# Reading a minibinder's interface with an ATP-dependent endonuclease

A phenylalanine on a helix of the target, touched by several side chains of the starting minibinder, is the landmark of this site. The target is an ATP-dependent endonuclease from Pseudomonadota, possibly a single domain of it.

Target sequence: MPADFKCGSGVIAIKEDGVHIIAIGGTSFRRYLELARLLENRVAALRDNDGNYQQNCDERYADVICSRSRVFADRDNTRSTFEISLYQDNADLCDTLFRGPRRTLTVQEYMLANKAEAAFRLLQLHAGELTVPDYIQEALAWIRE

Starting binder: QKEIISVYIKKDENGNPYYVVIIEDKETGKTTVLRVDPKDLDKLAKYSSSPLLFLIYLIAKQQ

That landmark is target Phe82, part of a hydrophobic surface covered by the binder's second helix. The binder's first helix leans on target Phe120, and its first strand pairs with the target strand running from Val19 to Ala23. However believable they look, all structures and binding effects here are computed, not measured.

Each round mutates the best binder so far, called the reference, which changes only when a variant outperforms it.

## The paired strand and its neighboring helices

What does S6L/V7N do in round 1? Binder Ser6 rests against target Ile22, and binder Val7 shares a backbone hydrogen bond with target Ile21.

Result: The pair is predicted to be severely damaging. No reliable bound arrangement emerges, so new contacts cannot be read. Asparagine suits strands less well than valine, which may unsettle the pairing.

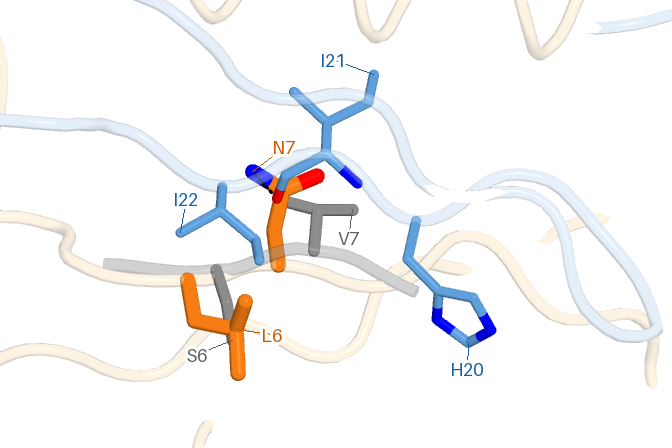
S6L/V7N beside target His20, Ile21 and Ile22, with old side chains gray, new ones orange and target residues blue. Dashes in these pictures mark polar contacts in a single prediction; the description keeps to bonds found in a majority of the models.

How does I9R/D42E fare in round 2? Binder Ile9 pairs with the backbone of target Val19, while binder Asp42 touches target Phe120.

Result: This is a poorer predicted binder. Arg9 keeps the backbone bond, but Glu42 finds no lasting partner, and binder Tyr8 loses its hydrogen bond to target Gly18. The lost Phe120 contact may contribute.

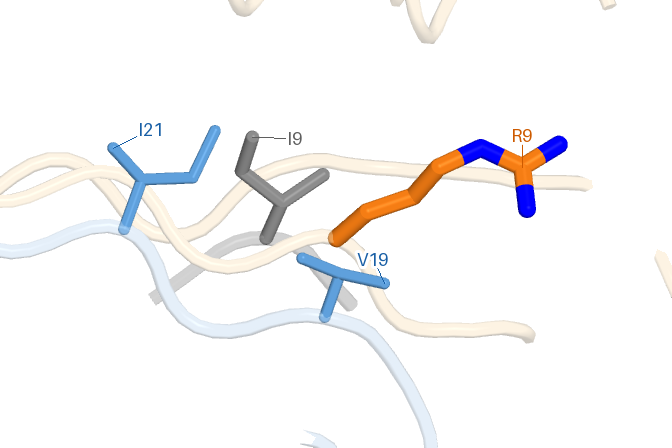
I9R with target Val19 and Ile21.

What follows from P51E/L53G in round 3? Binder Pro51 lies against target Phe82, and binder Leu53 against target Phe120.

Result: The variant underperforms in silico. Glu51 meets target Val11 and Phe82 but sits near the negative target Asp48, while Gly53 only grazes target Leu123. Charge repulsion and lost packing are both plausible costs.

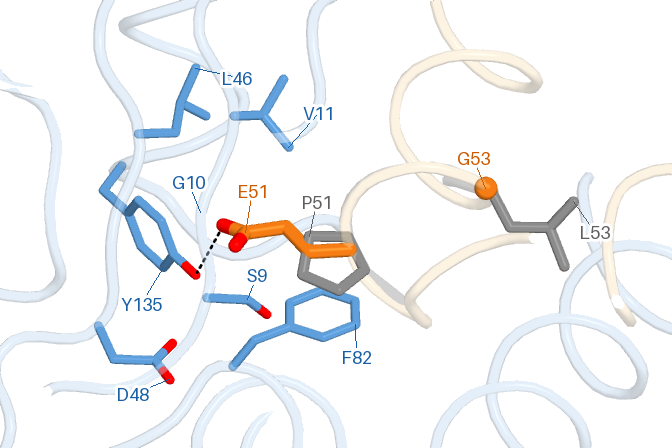
P51E/L53G with target residues including Val11, Asp48 and Phe82.

What about V7E/P51I in round 4? It replaces the valine paired with target Ile21 and the proline on target Phe82.

Result: Binding is predicted to weaken sharply, and the binder cannot be placed with confidence. A charge beside the hydrophobic interface could be responsible, but neither mutation is tested alone.

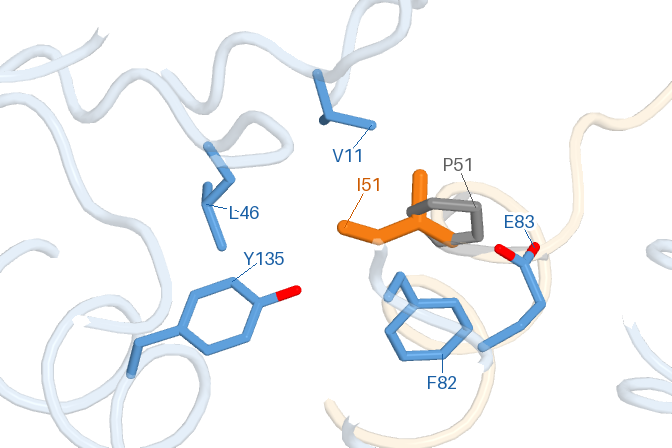
P51I near target Val11, Leu46 and Phe82.

## The helices over target Phe82 and Phe120

How does S50A/F54Y compare in round 5? Binder Ser50 touches target Phe82 and Lys115 and hydrogen-bonds to target Glu83. Binder Phe54 nestles among target Phe82, Leu86, Ala119, Leu123 and Leu130.

Result: It is inferior by the score. Ala50 retains only Lys115 and Tyr54 loses Ala119, although binder Tyr57 gains a hydrogen bond to the backbone of target Ala127. The added hydroxyl at 54 may suit this oily pocket poorly.

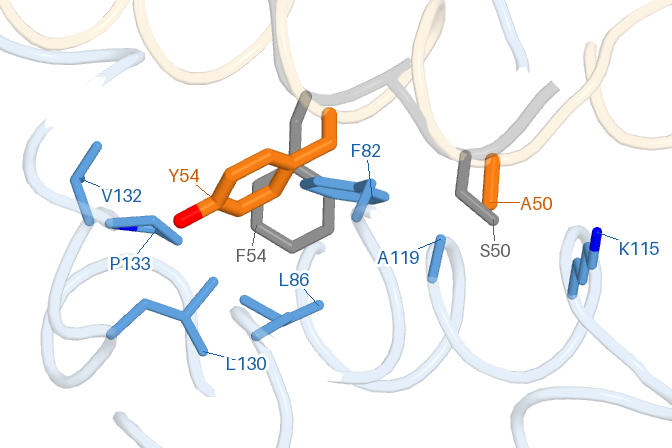
S50A/F54Y among target Phe82, Leu86, Lys115, Ala119 and Leu130.

What happens with D42K/A45V in round 6? Binder Asp42 and Ala45 both contact target Phe120.

Result: The pair is predicted to be advantageous and enters the reference. Both positions keep Phe120, and Val45 also reaches target Ala116 and Glu117, though the bond from binder Tyr8 to target Gly18 disappears. Valine probably fills the space more fully, and lysine may suit the acidic neighborhood of Glu117, but their shares cannot be separated.

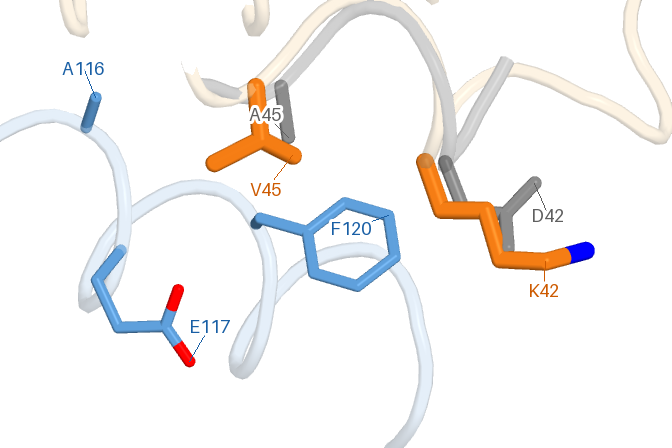
D42K/A45V facing target Ala116, Glu117 and Phe120.

Where does I9V/S50G lead in round 7? Binder Ile9 now touches target Ile21 besides pairing with Val19, and binder Ser50 still engages target Phe82, Glu83 and Lys115.

Result: The variant outperforms in silico and becomes the reference. Val9 keeps the backbone bond, while Gly50 gives up the Glu83 bond and only brushes the target. Binder Leu55 gains target Leu140, and binder Ile56 gains target Ile21, suggesting that smaller residues let the second helix settle differently.

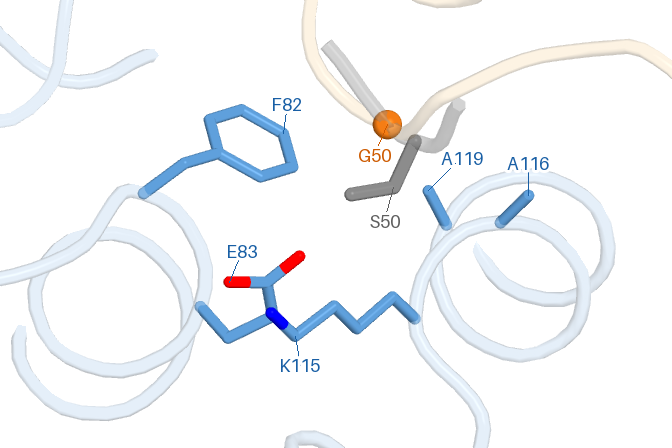
S50G beside target Phe82, Glu83 and Lys115.

What comes of P51L/I56M in round 8? Binder Pro51 sits on target Phe82, and binder Ile56 on target Ile21.

Result: This is a better predicted binder, and both mutations carry forward. Leu51 spans target Gly10, Val11 and Phe82, whereas Met56 hardly reaches Ile21. Binder Ser6 gains target His20, while binder Tyr8 and Leu55 shed some packing. Leucine's wider hydrophobic reach is a likely, though unisolated, explanation.

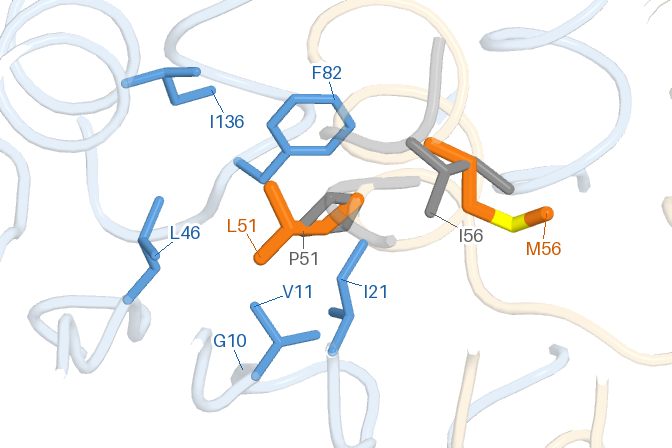
P51L/I56M with target Gly10, Val11, Ile21 and Phe82.

How does the interface take L52I/F54N in round 9? Binder Leu52 contacts target Val11 and Ile21, and the pocket around binder Phe54 now comprises target Phe82, Leu86, Leu123, Leu130 and Val132.

Result: The change is predicted to weaken binding. Ile52 trades target Ile21 for Ala23, and Asn54 keeps only Phe82 and Leu123. A small polar side chain probably leaves the pocket underfilled.

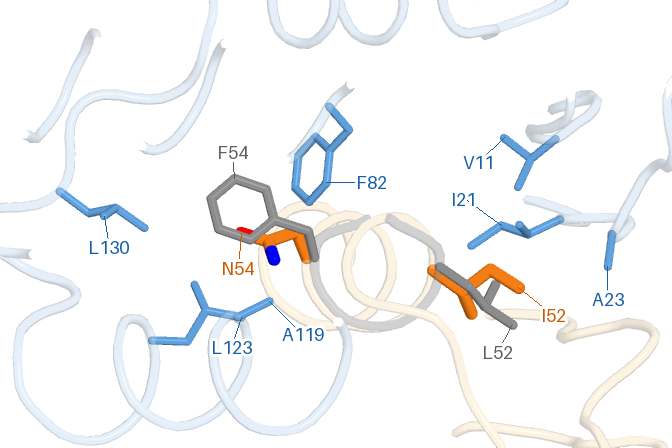
L52I/F54N with target Val11, Ile21, Ala23, Phe82 and Leu123.

## The strand and the surface around target Ala116

What is the effect of V7I/V45S in round 10? Binder Val7 pairs with target Ile21, and binder Val45 covers target Ala116, Glu117 and Phe120.

Result: By the score, the variant is inferior. Ile7 keeps its backbone bond and adds packing against Ile21, but Ser45 merely skims Ala116. The loss at 45 may outweigh any gain on the strand.

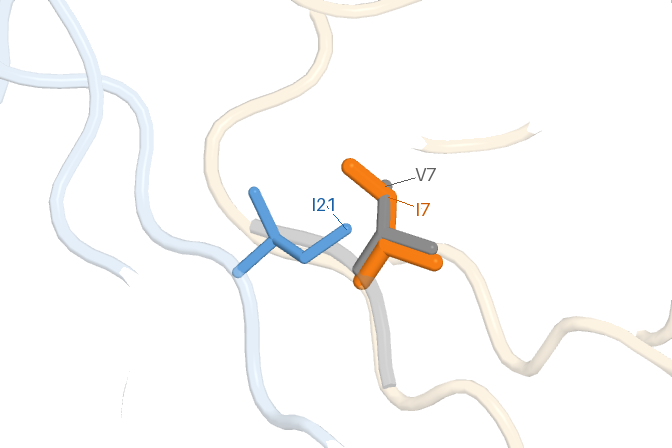
V7I next to target Ile21.

What do the larger side chains of V45L/S49I bring in round 11? Binder Val45 occupies the same patch, and binder Ser49, in a loop, lightly touches target Ala116.

Result: They make a much poorer predicted binder. Leu45 holds target Ala116 and Phe120 but loses Glu117, Ile49 adds no contact, and binder Ser6 parts from target His20 and Ile22. Extra bulk may shift the binder, though the contacts hardly explain so large a drop.

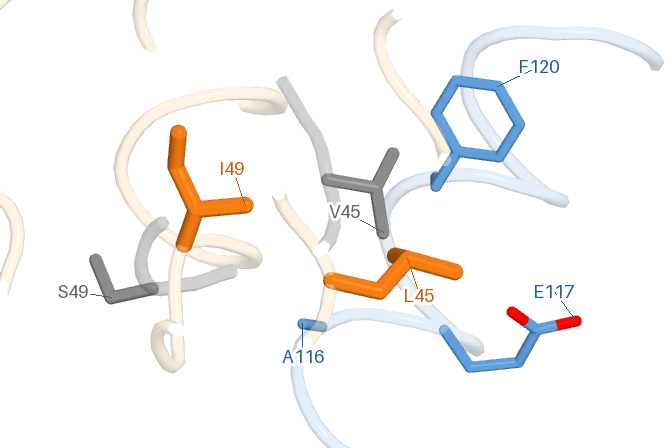
V45L/S49I near target Ala116, Glu117 and Phe120.

How does S6A/V45E play out in round 12? Binder Ser6 lies against target His20 and Ile22, and binder Val45 against target Ala116, Glu117 and Phe120.

Result: It underperforms badly in silico. Ala6 makes only glancing contacts, while Glu45 loses Phe120 and stays close to Glu117. Repulsion between the glutamates probably compounds the thinner packing.

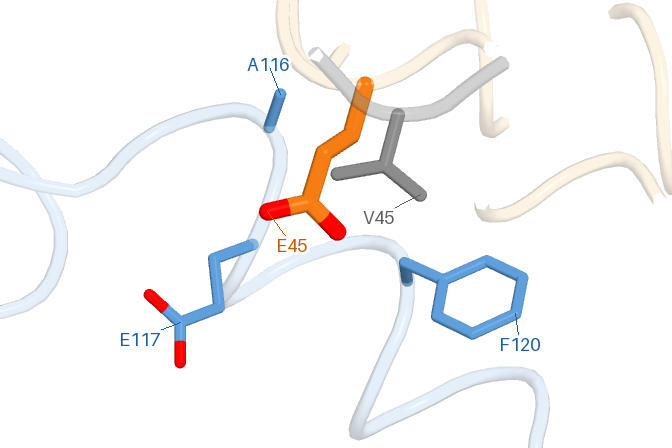
V45E opposite target Ala116, Glu117 and Phe120.

## The second helix and the adjoining strand

What does Y8W/F54D yield in round 13? Binder Tyr8 touches target His20, and binder Phe54 fills the pocket beside target Phe82.

Result: These mutations are predicted to be damaging. Trp8 keeps His20, but Asp54 reaches only target Phe82 and Leu123. As with asparagine, lost hydrophobic packing is the likely cost, here perhaps joined by partial burial of a charge.

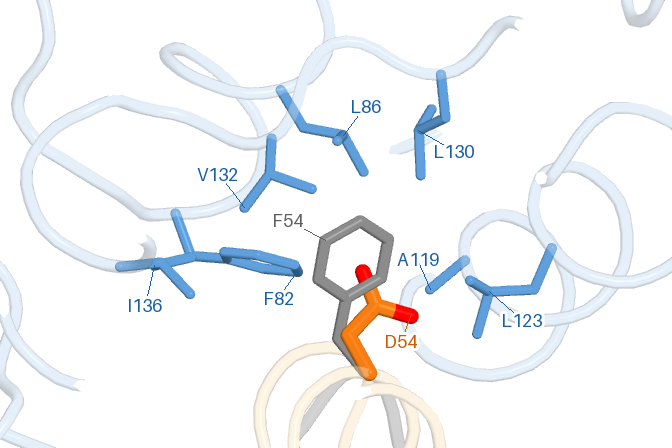
F54D among target Phe82, Leu86, Leu123, Leu130 and Val132.

What about V9R/G50S in round 14? Binder Val9 pairs with target Val19, and binder Gly50 just brushes target Phe82, Lys115, Ala116 and Ala119.

Result: The variant is far inferior by the score. Arg9 keeps the backbone bond, and Ser50 hydrogen-bonds to target Glu83 and the backbones of Lys115 and Ala116, yet binder Ser6 loses its packing. Arginine may fit poorly, as round 2 also suggests, or serine may displace the helix. Extra hydrogen bonds do not guarantee a better prediction.

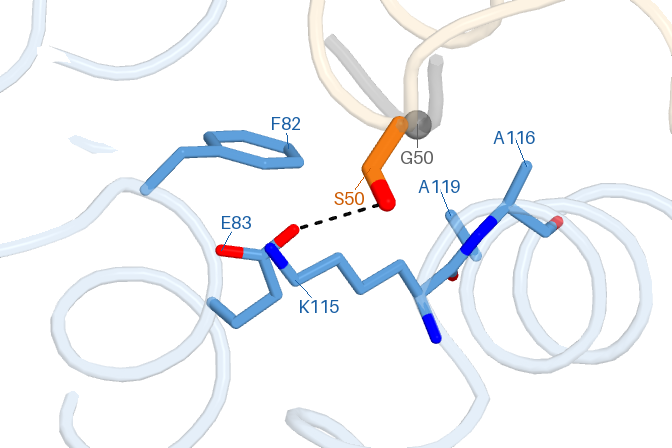
G50S with target Phe82, Glu83, Lys115 and Ala116.

What follows from V45S/L51G in round 15? Binder Val45 covers the patch around target Phe120, and binder Leu51 covers target Gly10, Val11 and Phe82.

Result: Predicted binding weakens greatly. Only faint contacts remain at these positions, Ser45 with target Ala116 and Gly51 with target Phe82. Both helices appear to lose a hydrophobic foothold.

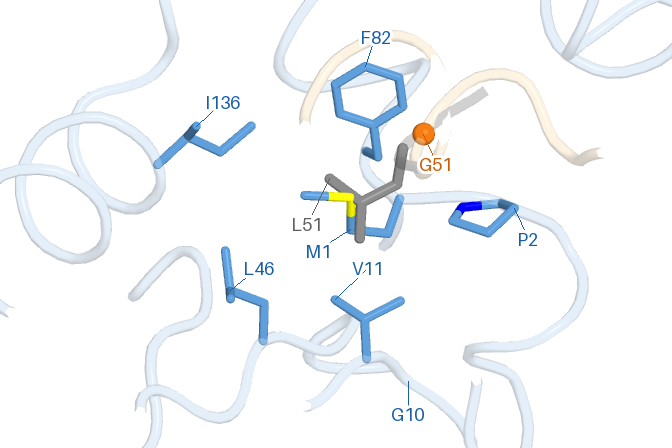
L51G near target Gly10, Val11, Leu46 and Phe82.

How does L52R/L58S fare in round 16? Binder Leu52 meets target Val11 and Ile21, and binder Leu58 meets target Val132 and Leu140.

Result: The pair is predicted to be highly damaging. Arg52 keeps only Ile21, Ser58 keeps only Leu140, and binder Ile5 loses its backbone bond to target Ala23. Polar residues on this helix face may disturb the neighboring strand too.

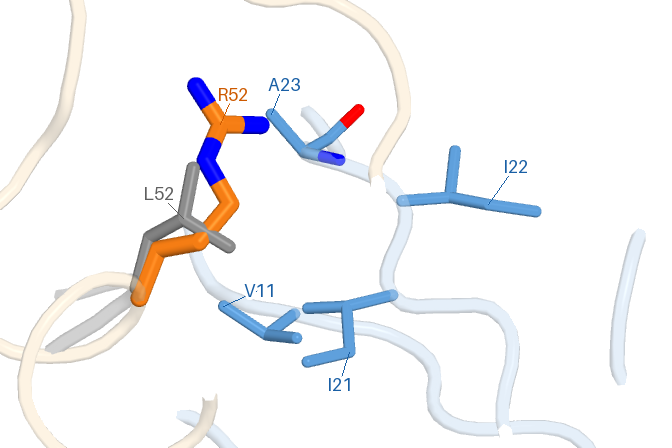
L52R beside target Val11, Ile21, Ile22 and Ala23.

What does L53D/Y57S do in round 17? Binder Leu53 now rests on target Ala116, and binder Tyr57 on target Leu123 and Ala127.

Result: In silico, it underperforms by a wide margin. Asp53 scarcely reaches Ala116, and Ser57 retains only Leu123. Short polar side chains probably cover this nonpolar surface poorly.

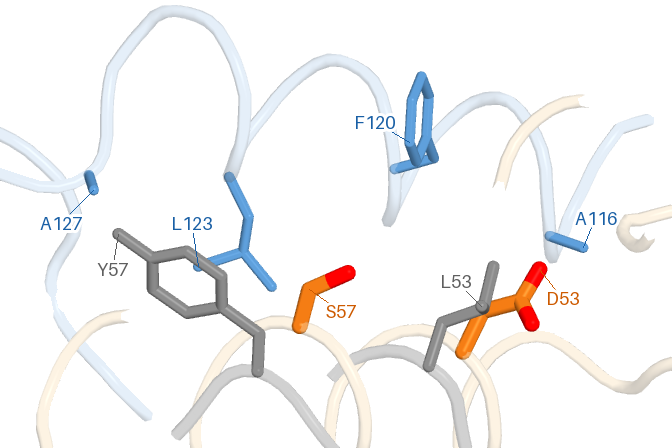
L53D/Y57S with target Ala116, Phe120, Leu123 and Ala127.

## The whole interface

The best design is the reference from round 8, carrying I9V/D42K/A45V/S50G/P51L/I56M. It is a far better predicted binder than the start, and its interface is modelled with confidence.

Final binder: QKEIISVYVKKDENGNPYYVVIIEDKETGKTTVLRVDPKDLKKLVKYSSGLLLFLMYLIAKQQ

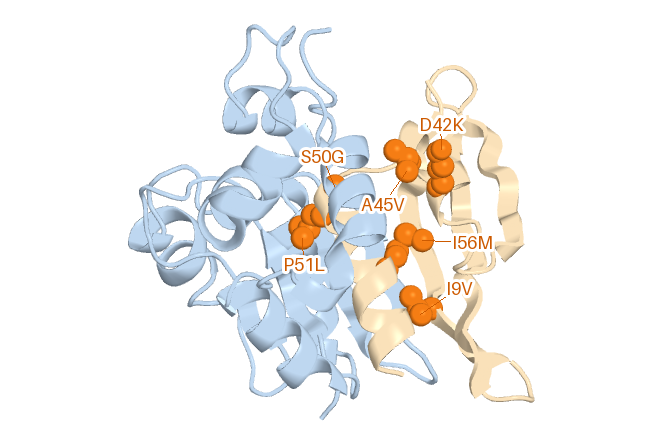
The final complex, with the target pale blue, the binder pale orange and side chains that differ from the start as orange spheres.

The predictions favor a binder strand whose positions 5, 7 and 9 pair with the backbone of target Ala23, Ile21 and Val19, with valines at 7 and 9. On the first helix, they favor Lys42 and Val45 against target Phe120. Designs with serine, leucine or glutamate at 45 all fall behind.

On the binder's second helix, they favor a tiny Gly50, Leu51 reaching target Val11 and Phe82, and Phe54 filling the adjacent pocket. Binder Leu52, Leu53, Leu55, Tyr57, Leu58 and Ile59 complete the hydrophobic face.

Because mutations come in pairs, each single preference is an inference. Taken together, the predictions argue against polar or charged residues at binder positions 7 and 9, acidic side chains near target Asp48 or Glu117, and replacing the second helix's large hydrophobic residues with glycine or polar ones.